# Substitutions in a helical minibinder against ATP synthase epsilon chain

The target is the epsilon chain of ATP synthase from the Parcubacteria group, possibly a single domain of it. The site is a largely hydrophobic surface of beta strands, bordered by loops and charged side chains.

Target sequence: MNQELTFELITPDGPQFSGQAYEVMIPTPLGQIAVLPNHRPLITIISPGVISIRRHAEDSDEQLEDLASAGGVAEISGHRVRALTDSAEHAENINELKAKEALAKAQELRATAADQVSLADVTALIELNLARLKVAELKRRRHVR

Starting binder, 63 residues: QEEYIREFREMFFGDDEENYKERIEEAREFRKEFLEALKNGKLDAFDDEEFMEFFKKFLKKRR

This is the structural model for those sequences.
């Protein structure tokens, strides 16, 4: 039986991943899902958060490829996963200081803005910058080992 | 289930690569509308049937 998925992660700047994978972990409103070969057909919303890719079945968690994503939609179909996201950033491209500043500003805006801004938009911004910080932390831990 | 997956695929993941920005904007609008409906209690549950029904209504609005 097949041991691989075809995965495409597409942003306005083009594909950020296109190739084979064994496992793709996607954040959804109901929690993280882990997609393996022969997954049932599924369409879903991607929540802001971390998308993780295991290239080969034997890869350890230290070899996962992590991306911070602003959210989007995904289609899962047996051996294919396609994701269309507003943004996706590899750890190498994350500015941790800017993410900390953006998180702090978004948290302040949520705390002081009543009904003058969309709380859903501010919450999504908080979640994106938490994802950026998580990806930066994972890079440090995985590369130190 | 396969019927709505095919329509979803065509709308967001069609064959034309040069439309990625437009498809992402449509996906953003769909996600925003779906999450607002879920938050406001206008959806009974998050399951495949509720998701498909909401998606079909979204398509009908856009024609």
């Amino acid at each position: 039986m097949n041991q691989e998925l075809t995965f495409e992660l597409i942003t306005p700047d083009g594909p950020q991943f296109s190739g084979q994978a064994y496992e793709v972990m996607i954040p959804t409103p109901l929690g993280q899902i882990a997609v393996l070969p022969n997954h049932r057909p599924l369409i879903t919303i991607i929540s802001p958060g971390v998308i993780s890719i295991r290239r080969h079945a034997e890869d350890s968690d230290e070899q996962l490829e992590d991306l911070a994503s602003a959210g989007g939609v995904a289609e899962i179909s047996g051996h294919r996963v396609r994701a269309l996201t507003d943004s996706a950033e590899h750890a190498e491209n994350i500015n941790e200081l800017k993410a900390k500043e953006a998180l702090a500003k978004a948290q302040e805006l949520r705390a002081t803005a009543a009904d003058q801004v969309s709380l859903a938009d501010v919450t999504a911004l908080i979640e994106l910058n938490l994802a950026r910080l998580k990806v930066a932390e994972l890079k440090r831990r995985r590369h130190v080992r | 289930q396969e019927e709505y997956i095919r329509e979803f695929r065509e709308m967001f993941f069609g064959d034309d690569e040069e439309n990625y920005k437009e498809r992402i904007e449509e996906a953003r609008e769909f996600r925003k509308e779906f999450l607002e409906a879920l938050k406001n209690g206008k959806l009974d549950a998050f399951d495949d049937e509720e998701f498909m029904e909401f998606f079909k209504k979204f398509l009908k609005k856009r024609r």

All structures here, and every gain, loss or tie, are computational estimates rather than measurements.

The binder's first helix lays F8, F12 and F13 around target V73. Its second runs from target I10 and P12 past D86 to I45, and its third sets F51 against target I43, T44 and I45. Each mutant is made from, and compared with, the best design so far, called the parent sequence.

## K56L

K56L ties with the parent sequence by the score. Neither lysine nor leucine at this third-helix position keeps a contact with the target, which probably explains the indifference. The binder retains K56.

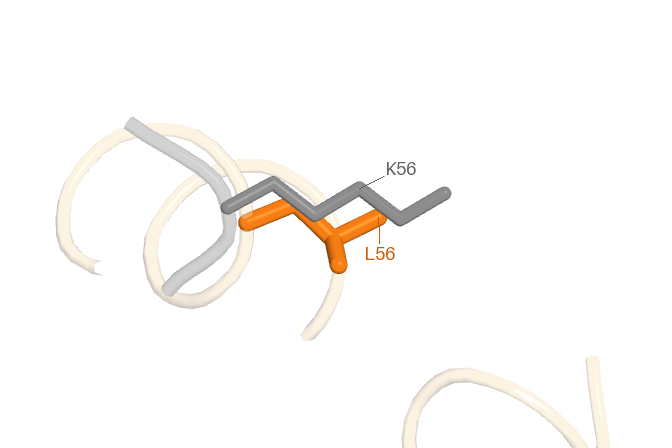
K56L is shown with the old side chain gray and the new one orange; target residues, blue in close-ups, are too distant to appear. Only one of the repeated predictions is pictured each time, with dashes for its possible hydrogen bonds; some don't hold up in repeat predictions, and the text doesn't count them.

## Y4L, R23L and F46I

Together, Y4L, R23L and F46I leave the score about level and are not kept. Binder L4 only grazes target I43, and position 23 skims target L84 as before. In the loop before the third helix, isoleucine covers target P29 and L30 as phenylalanine did, so the ring seems dispensable.

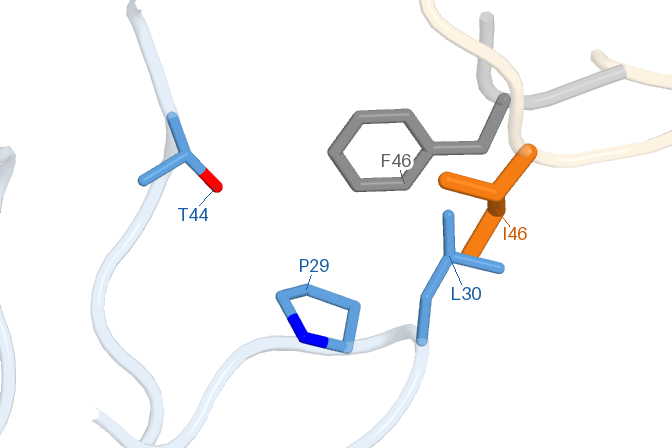
F46I is shown beside target P29, L30 and T44.

## F8W, F13I and Y20I

The mutant carrying F8W, F13I and Y20I is far inferior by the score, and cannot be placed reliably on the target. In the parent sequence, F8 meets target I43 and V73, F13 spans the strands bearing target V73 and L84, and Y20 touches target I10. Reshaping all three aromatics probably spoils the fit, though no single substitution can be blamed.

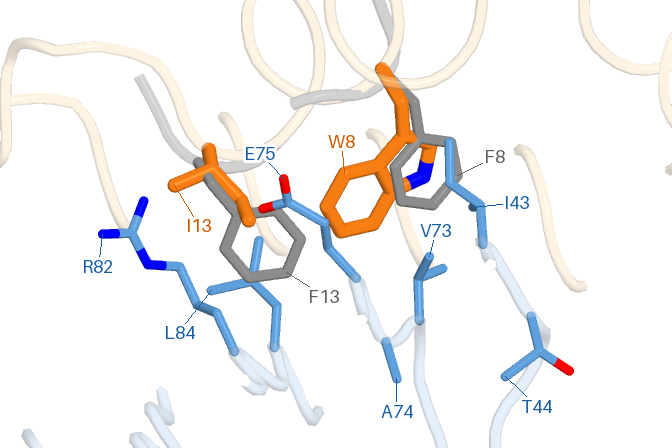
F13I and F8W are shown with target I43, V73, E75, R82 and L84.

## Y20F, R28H and R31Q

By the score, combining Y20F, R28H and R31Q is inferior. Binder F20 still reaches target I10, but both second-helix arginines give up their salt bridges to target D86. Instead, H28 hydrogen bonds to that aspartate and Q31 to the backbone of target I46, while binder K21 leaves target P12. Lost charge pairing is a plausible cause, though it is not isolated.

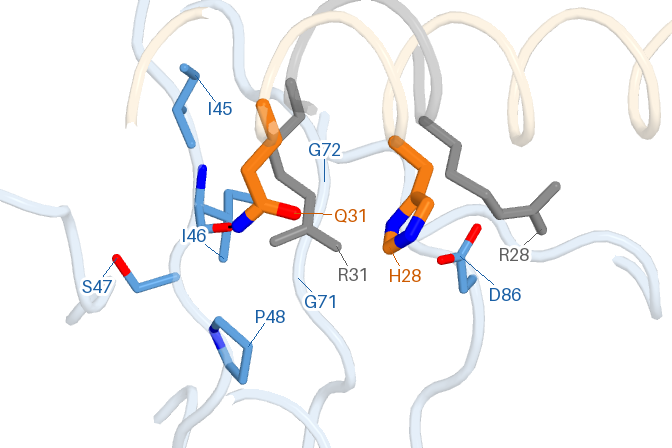
R31Q and R28H are shown near target I45, I46 and D86.

## F8V

F8V alone is inferior by the score. The first-helix phenylalanine bridges target I43 and V73, whereas valine reaches only I43. Hydrophobicity is apparently insufficient here without the length to span both strands.

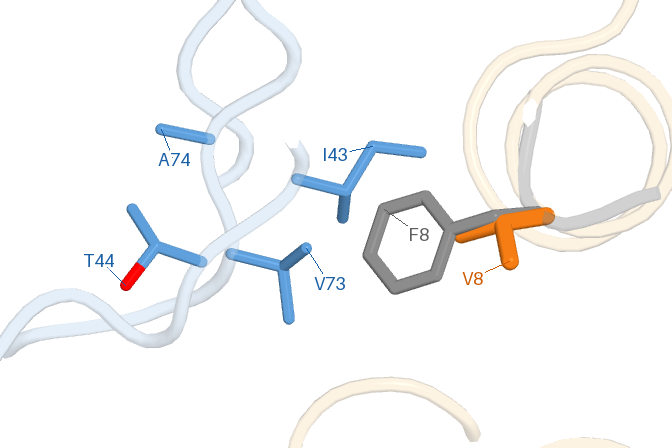
F8V is shown with target I43, T44, V73 and A74.

## F8S, F30H and F51H

With F8S, F30H and F51H, the binder is far inferior by the score and has no dependable docking position. The original rings, one from each helix, together cover target I43, T44, I45 and V73. Polar replacements are presumably costly to bury against this mostly nonpolar patch.

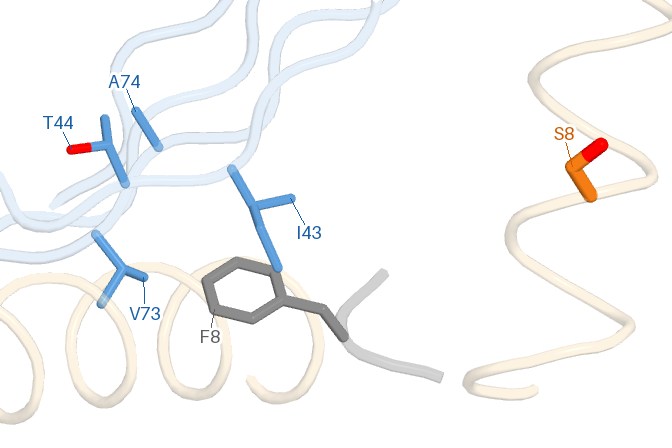
F8S, with the mutant overlaid on the earlier design's pose, is shown near target I43, T44, V73 and A74.

## F34Y

The score is essentially unchanged by F34Y, so the parent sequence stands. Either ring rests against target I45 from the second helix, and the added hydroxyl appears to be tolerated without finding a partner on the target.

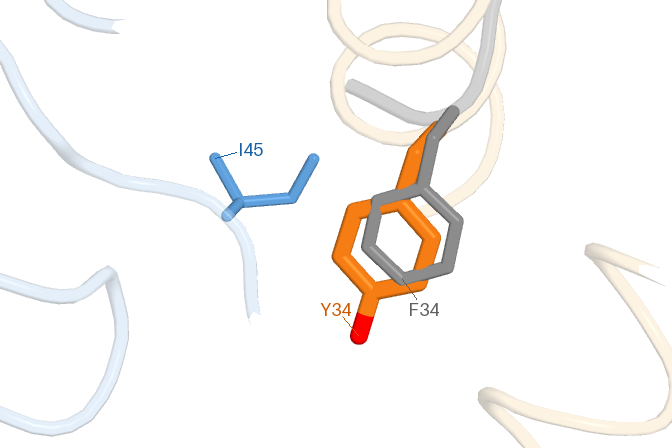
F34Y is shown beside target I45.

## A27V

A27V is neutral by the score and is set aside. Alanine at this second-helix position touches target V73, and valine also reaches G72 and L84. Neighbouring contacts shift, and binder R31 loses its salt bridge to target D86, so gains and losses may cancel.

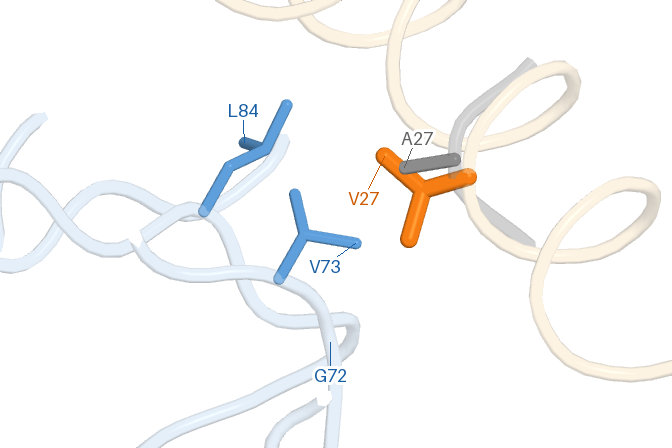
A27V is shown with target G72, V73 and L84.

## F34G, L35W and D48Y

F34G, L35W and D48Y give a mutant far inferior by the score, with no trustworthy placement. Glycine removes the ring that covered target I45 and may loosen the second helix. Tyrosine cannot reproduce the salt bridge from binder D48 to target R40, and tryptophan adds bulk where leucine just brushed target P29. Their shares of the loss cannot be separated.

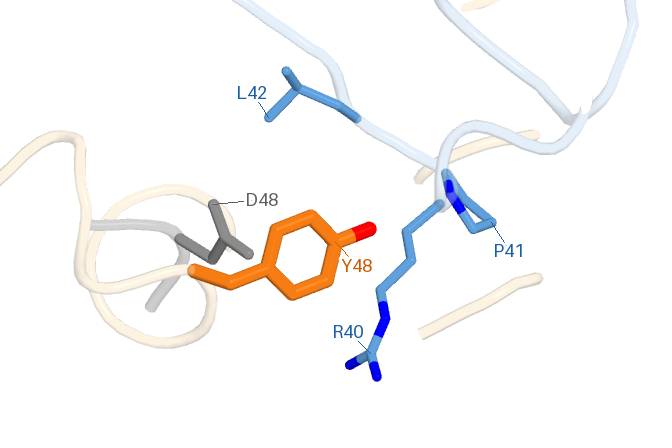
D48Y is shown near target R40, P41 and L42.

## R28P

On its own, R28P is far inferior by the score, and the complex becomes uncertain. The arginine that paired with target D86 is gone, and proline lacks the amide hydrogen needed within a helix. Distortion of the second helix may therefore compound the loss of charge.

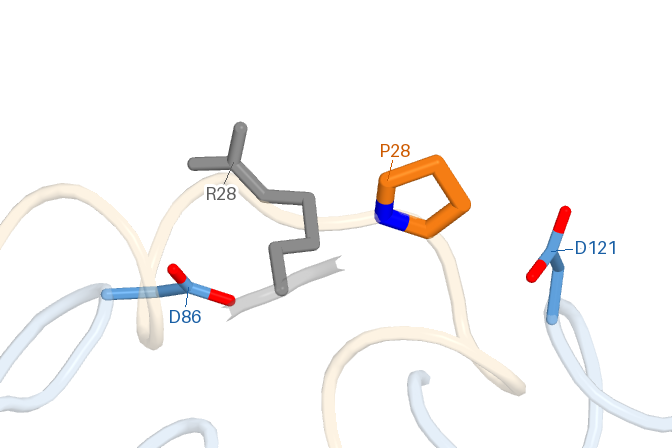
R28P, with the mutant overlaid on the earlier design's pose, is shown with target D86 and D121.

## I24F

I24F is superior by the score and enters the parent sequence. Isoleucine at this second-helix position contacts target T11, P12, L84 and D86. Phenylalanine gives up D86 but adds I10 and T85, suggesting that a broad ring better fills the space where these strands meet the loop. Binder Y20 also gains contact with target P12 and a hydrogen bond to the backbone of target T11. The improvement comes despite binder R31 losing its salt bridge to target D86.

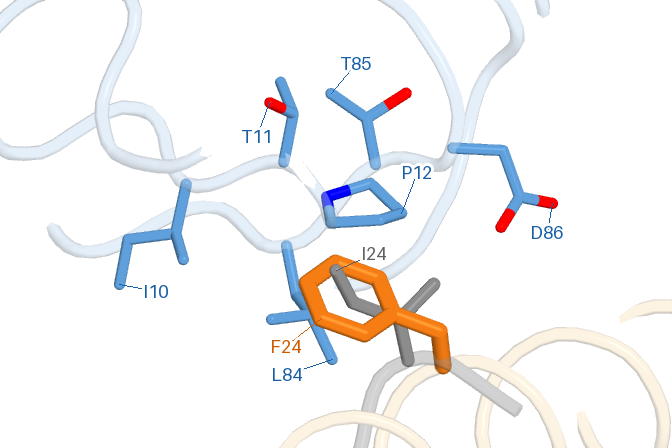
I24F is shown among target I10, T11, P12, L84, T85 and D86.

## A27M

Against the new parent sequence, A27M is level by the score and is not adopted. Methionine extends beyond target V73 to G72, L84 and T85, and binder R31 hydrogen bonds to the backbone of target G72. Meanwhile binder L35 and F46 both leave target P29, which may offset the extra burial.

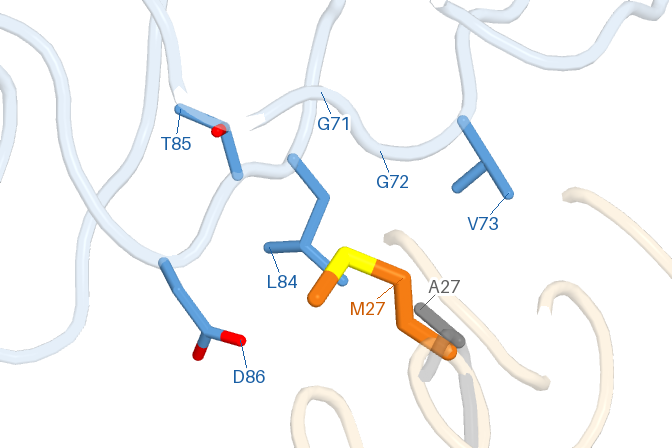
A27M is shown with target G72, V73, L84 and T85.

## L35W

L35W makes little difference to the score, and leucine stays. Near the end of the second helix, tryptophan trades target P29 for A120, while binder F34 picks up target P29. This looks like an even exchange at the edge of the site.

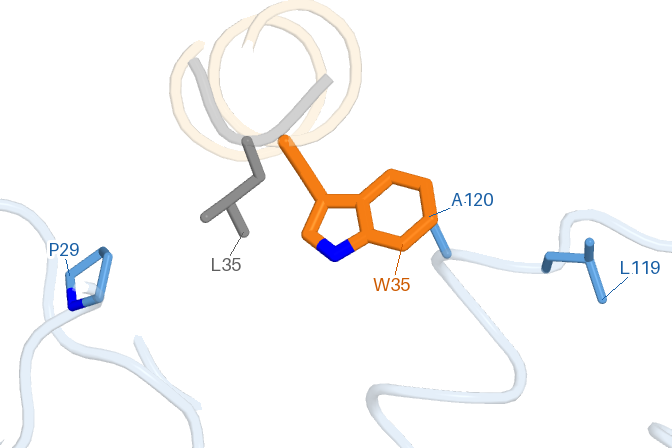
L35W is shown near target P29, L119 and A120.

## F46R

By the score, F46R matches the parent sequence without replacing it. Arginine keeps target L30 but loses P29, while binder A45 gains contact with target L30 and binder F51 slips off target I45. As with isoleucine, this loop position seems to manage without an aromatic ring.

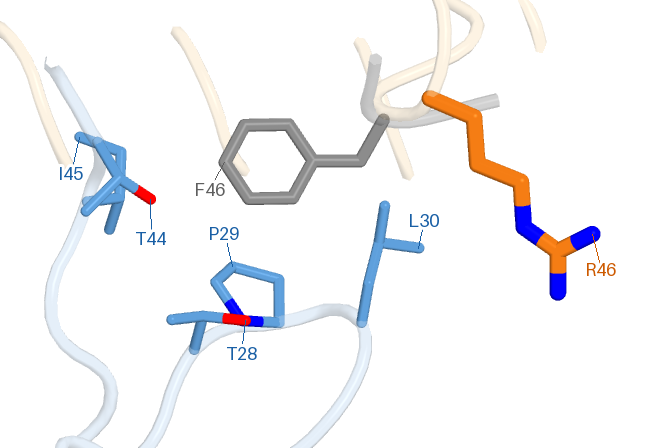
F46R is shown with target P29, L30, T44 and I45.

## F13N, F51Y and M52V

The combination of F13N, F51Y and M52V is far inferior by the score. Binder F13 contacts target I10, V73 through E75, and R82 through L84. Asparagine keeps only R82, without the former backbone hydrogen bond, and binder F12 loses target V73.

On the third helix, Y51 shifts toward target L42 and hydrogen bonds to the backbone of target I43 and T44, while V52 loses methionine's faint contact with I43. Emptying the hydrophobic site around binder position 13 is the likeliest cause, although that substitution is not tested alone.

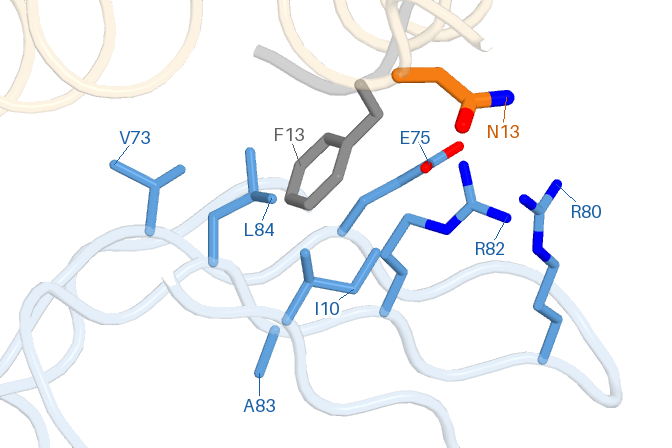
F13N is shown among target I10, V73, E75, R82 and L84.

## A27M, F34Y and L35K

A27M, F34Y and L35K together are superior by the score, and all three pass into the parent sequence. Where alanine touched only target V73, M27 also meets G72, L84, T85 and D86. Binder Y34 keeps target I45 and takes up P29, which position 35 releases as a lysine. Binder F30 gains target V73, although binder F46 leaves target P29 and L30 and binder F51 leaves target I45.

A27M alone was neutral, as was F34Y in the starting design, and L35K has no separate test. The gain could come from lysine suiting a position outside the interface, or from the substitutions cooperating; the contacts do not settle it.

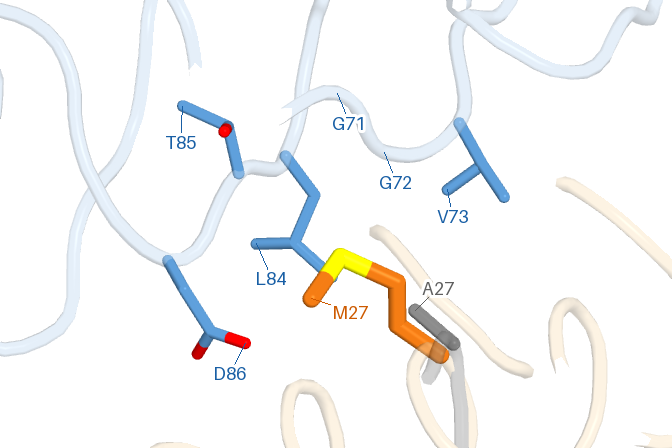
A27M is shown against target G72, V73, L84, T85 and D86.

## D15E

D15E is equivalent to the parent sequence by the score and is not kept. Neither acid makes a lasting target contact from the loop after the first helix, so the extra methylene probably has little to act on.

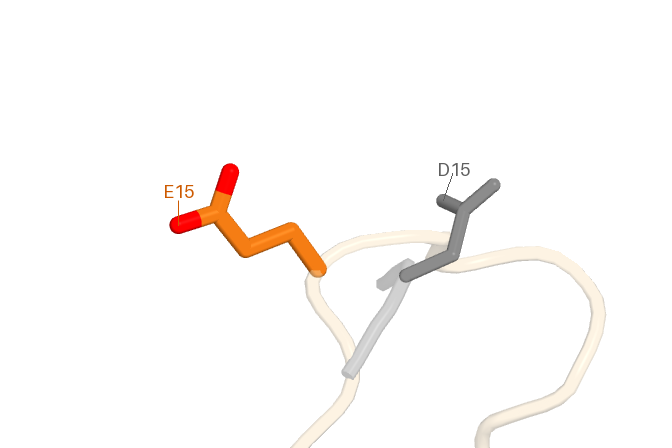
D15E is shown with no target residue near enough to draw.

## The final design and what the target wants

The best design carries I24F, A27M, F34Y and L35K. It is far superior to the start by the score, and its interface is predicted with confidence.

Final sequence: QEEYIREFREMFFGDDEENYKERFEEMREFRKEYKEALKNGKLDAFDDEEFMEFFKKFLKKRR

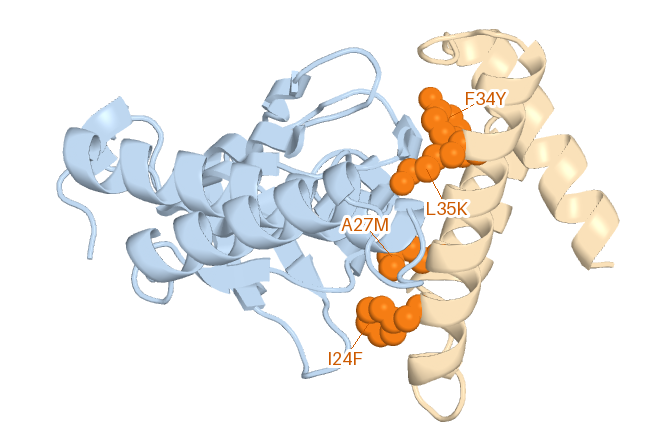
The final complex is shown with the target pale blue, the binder pale orange and the side chains that differ from the start as orange spheres.

The predictions favor large hydrophobic side chains across the target's strands. The clearest evidence is for phenylalanine at binder position 8, bridging target I43 and V73, and at 24, between target P12 and L84. Binder F13 also appears central, with F30 and F51 covering the target strand from I43 to I45, though these are only changed in combination. Either phenylalanine or tyrosine suits binder position 34, and methionine at 27 is favored in company with Y34 and K35.

Around this core, the favored design pairs binder R9 with target E75, binder R28 with target D86, and binder D48 with target R40, although no mutant cleanly isolates these salt bridges. Binder positions 15, 46 and 56 tolerate the replacements tried. The predictions argue against shortening F8, replacing several core aromatics with smaller or polar residues, and putting proline, or possibly glycine, into the second helix. Added contacts alone are no guarantee of stronger predicted binding, since a gain in one place often comes with a loss in another.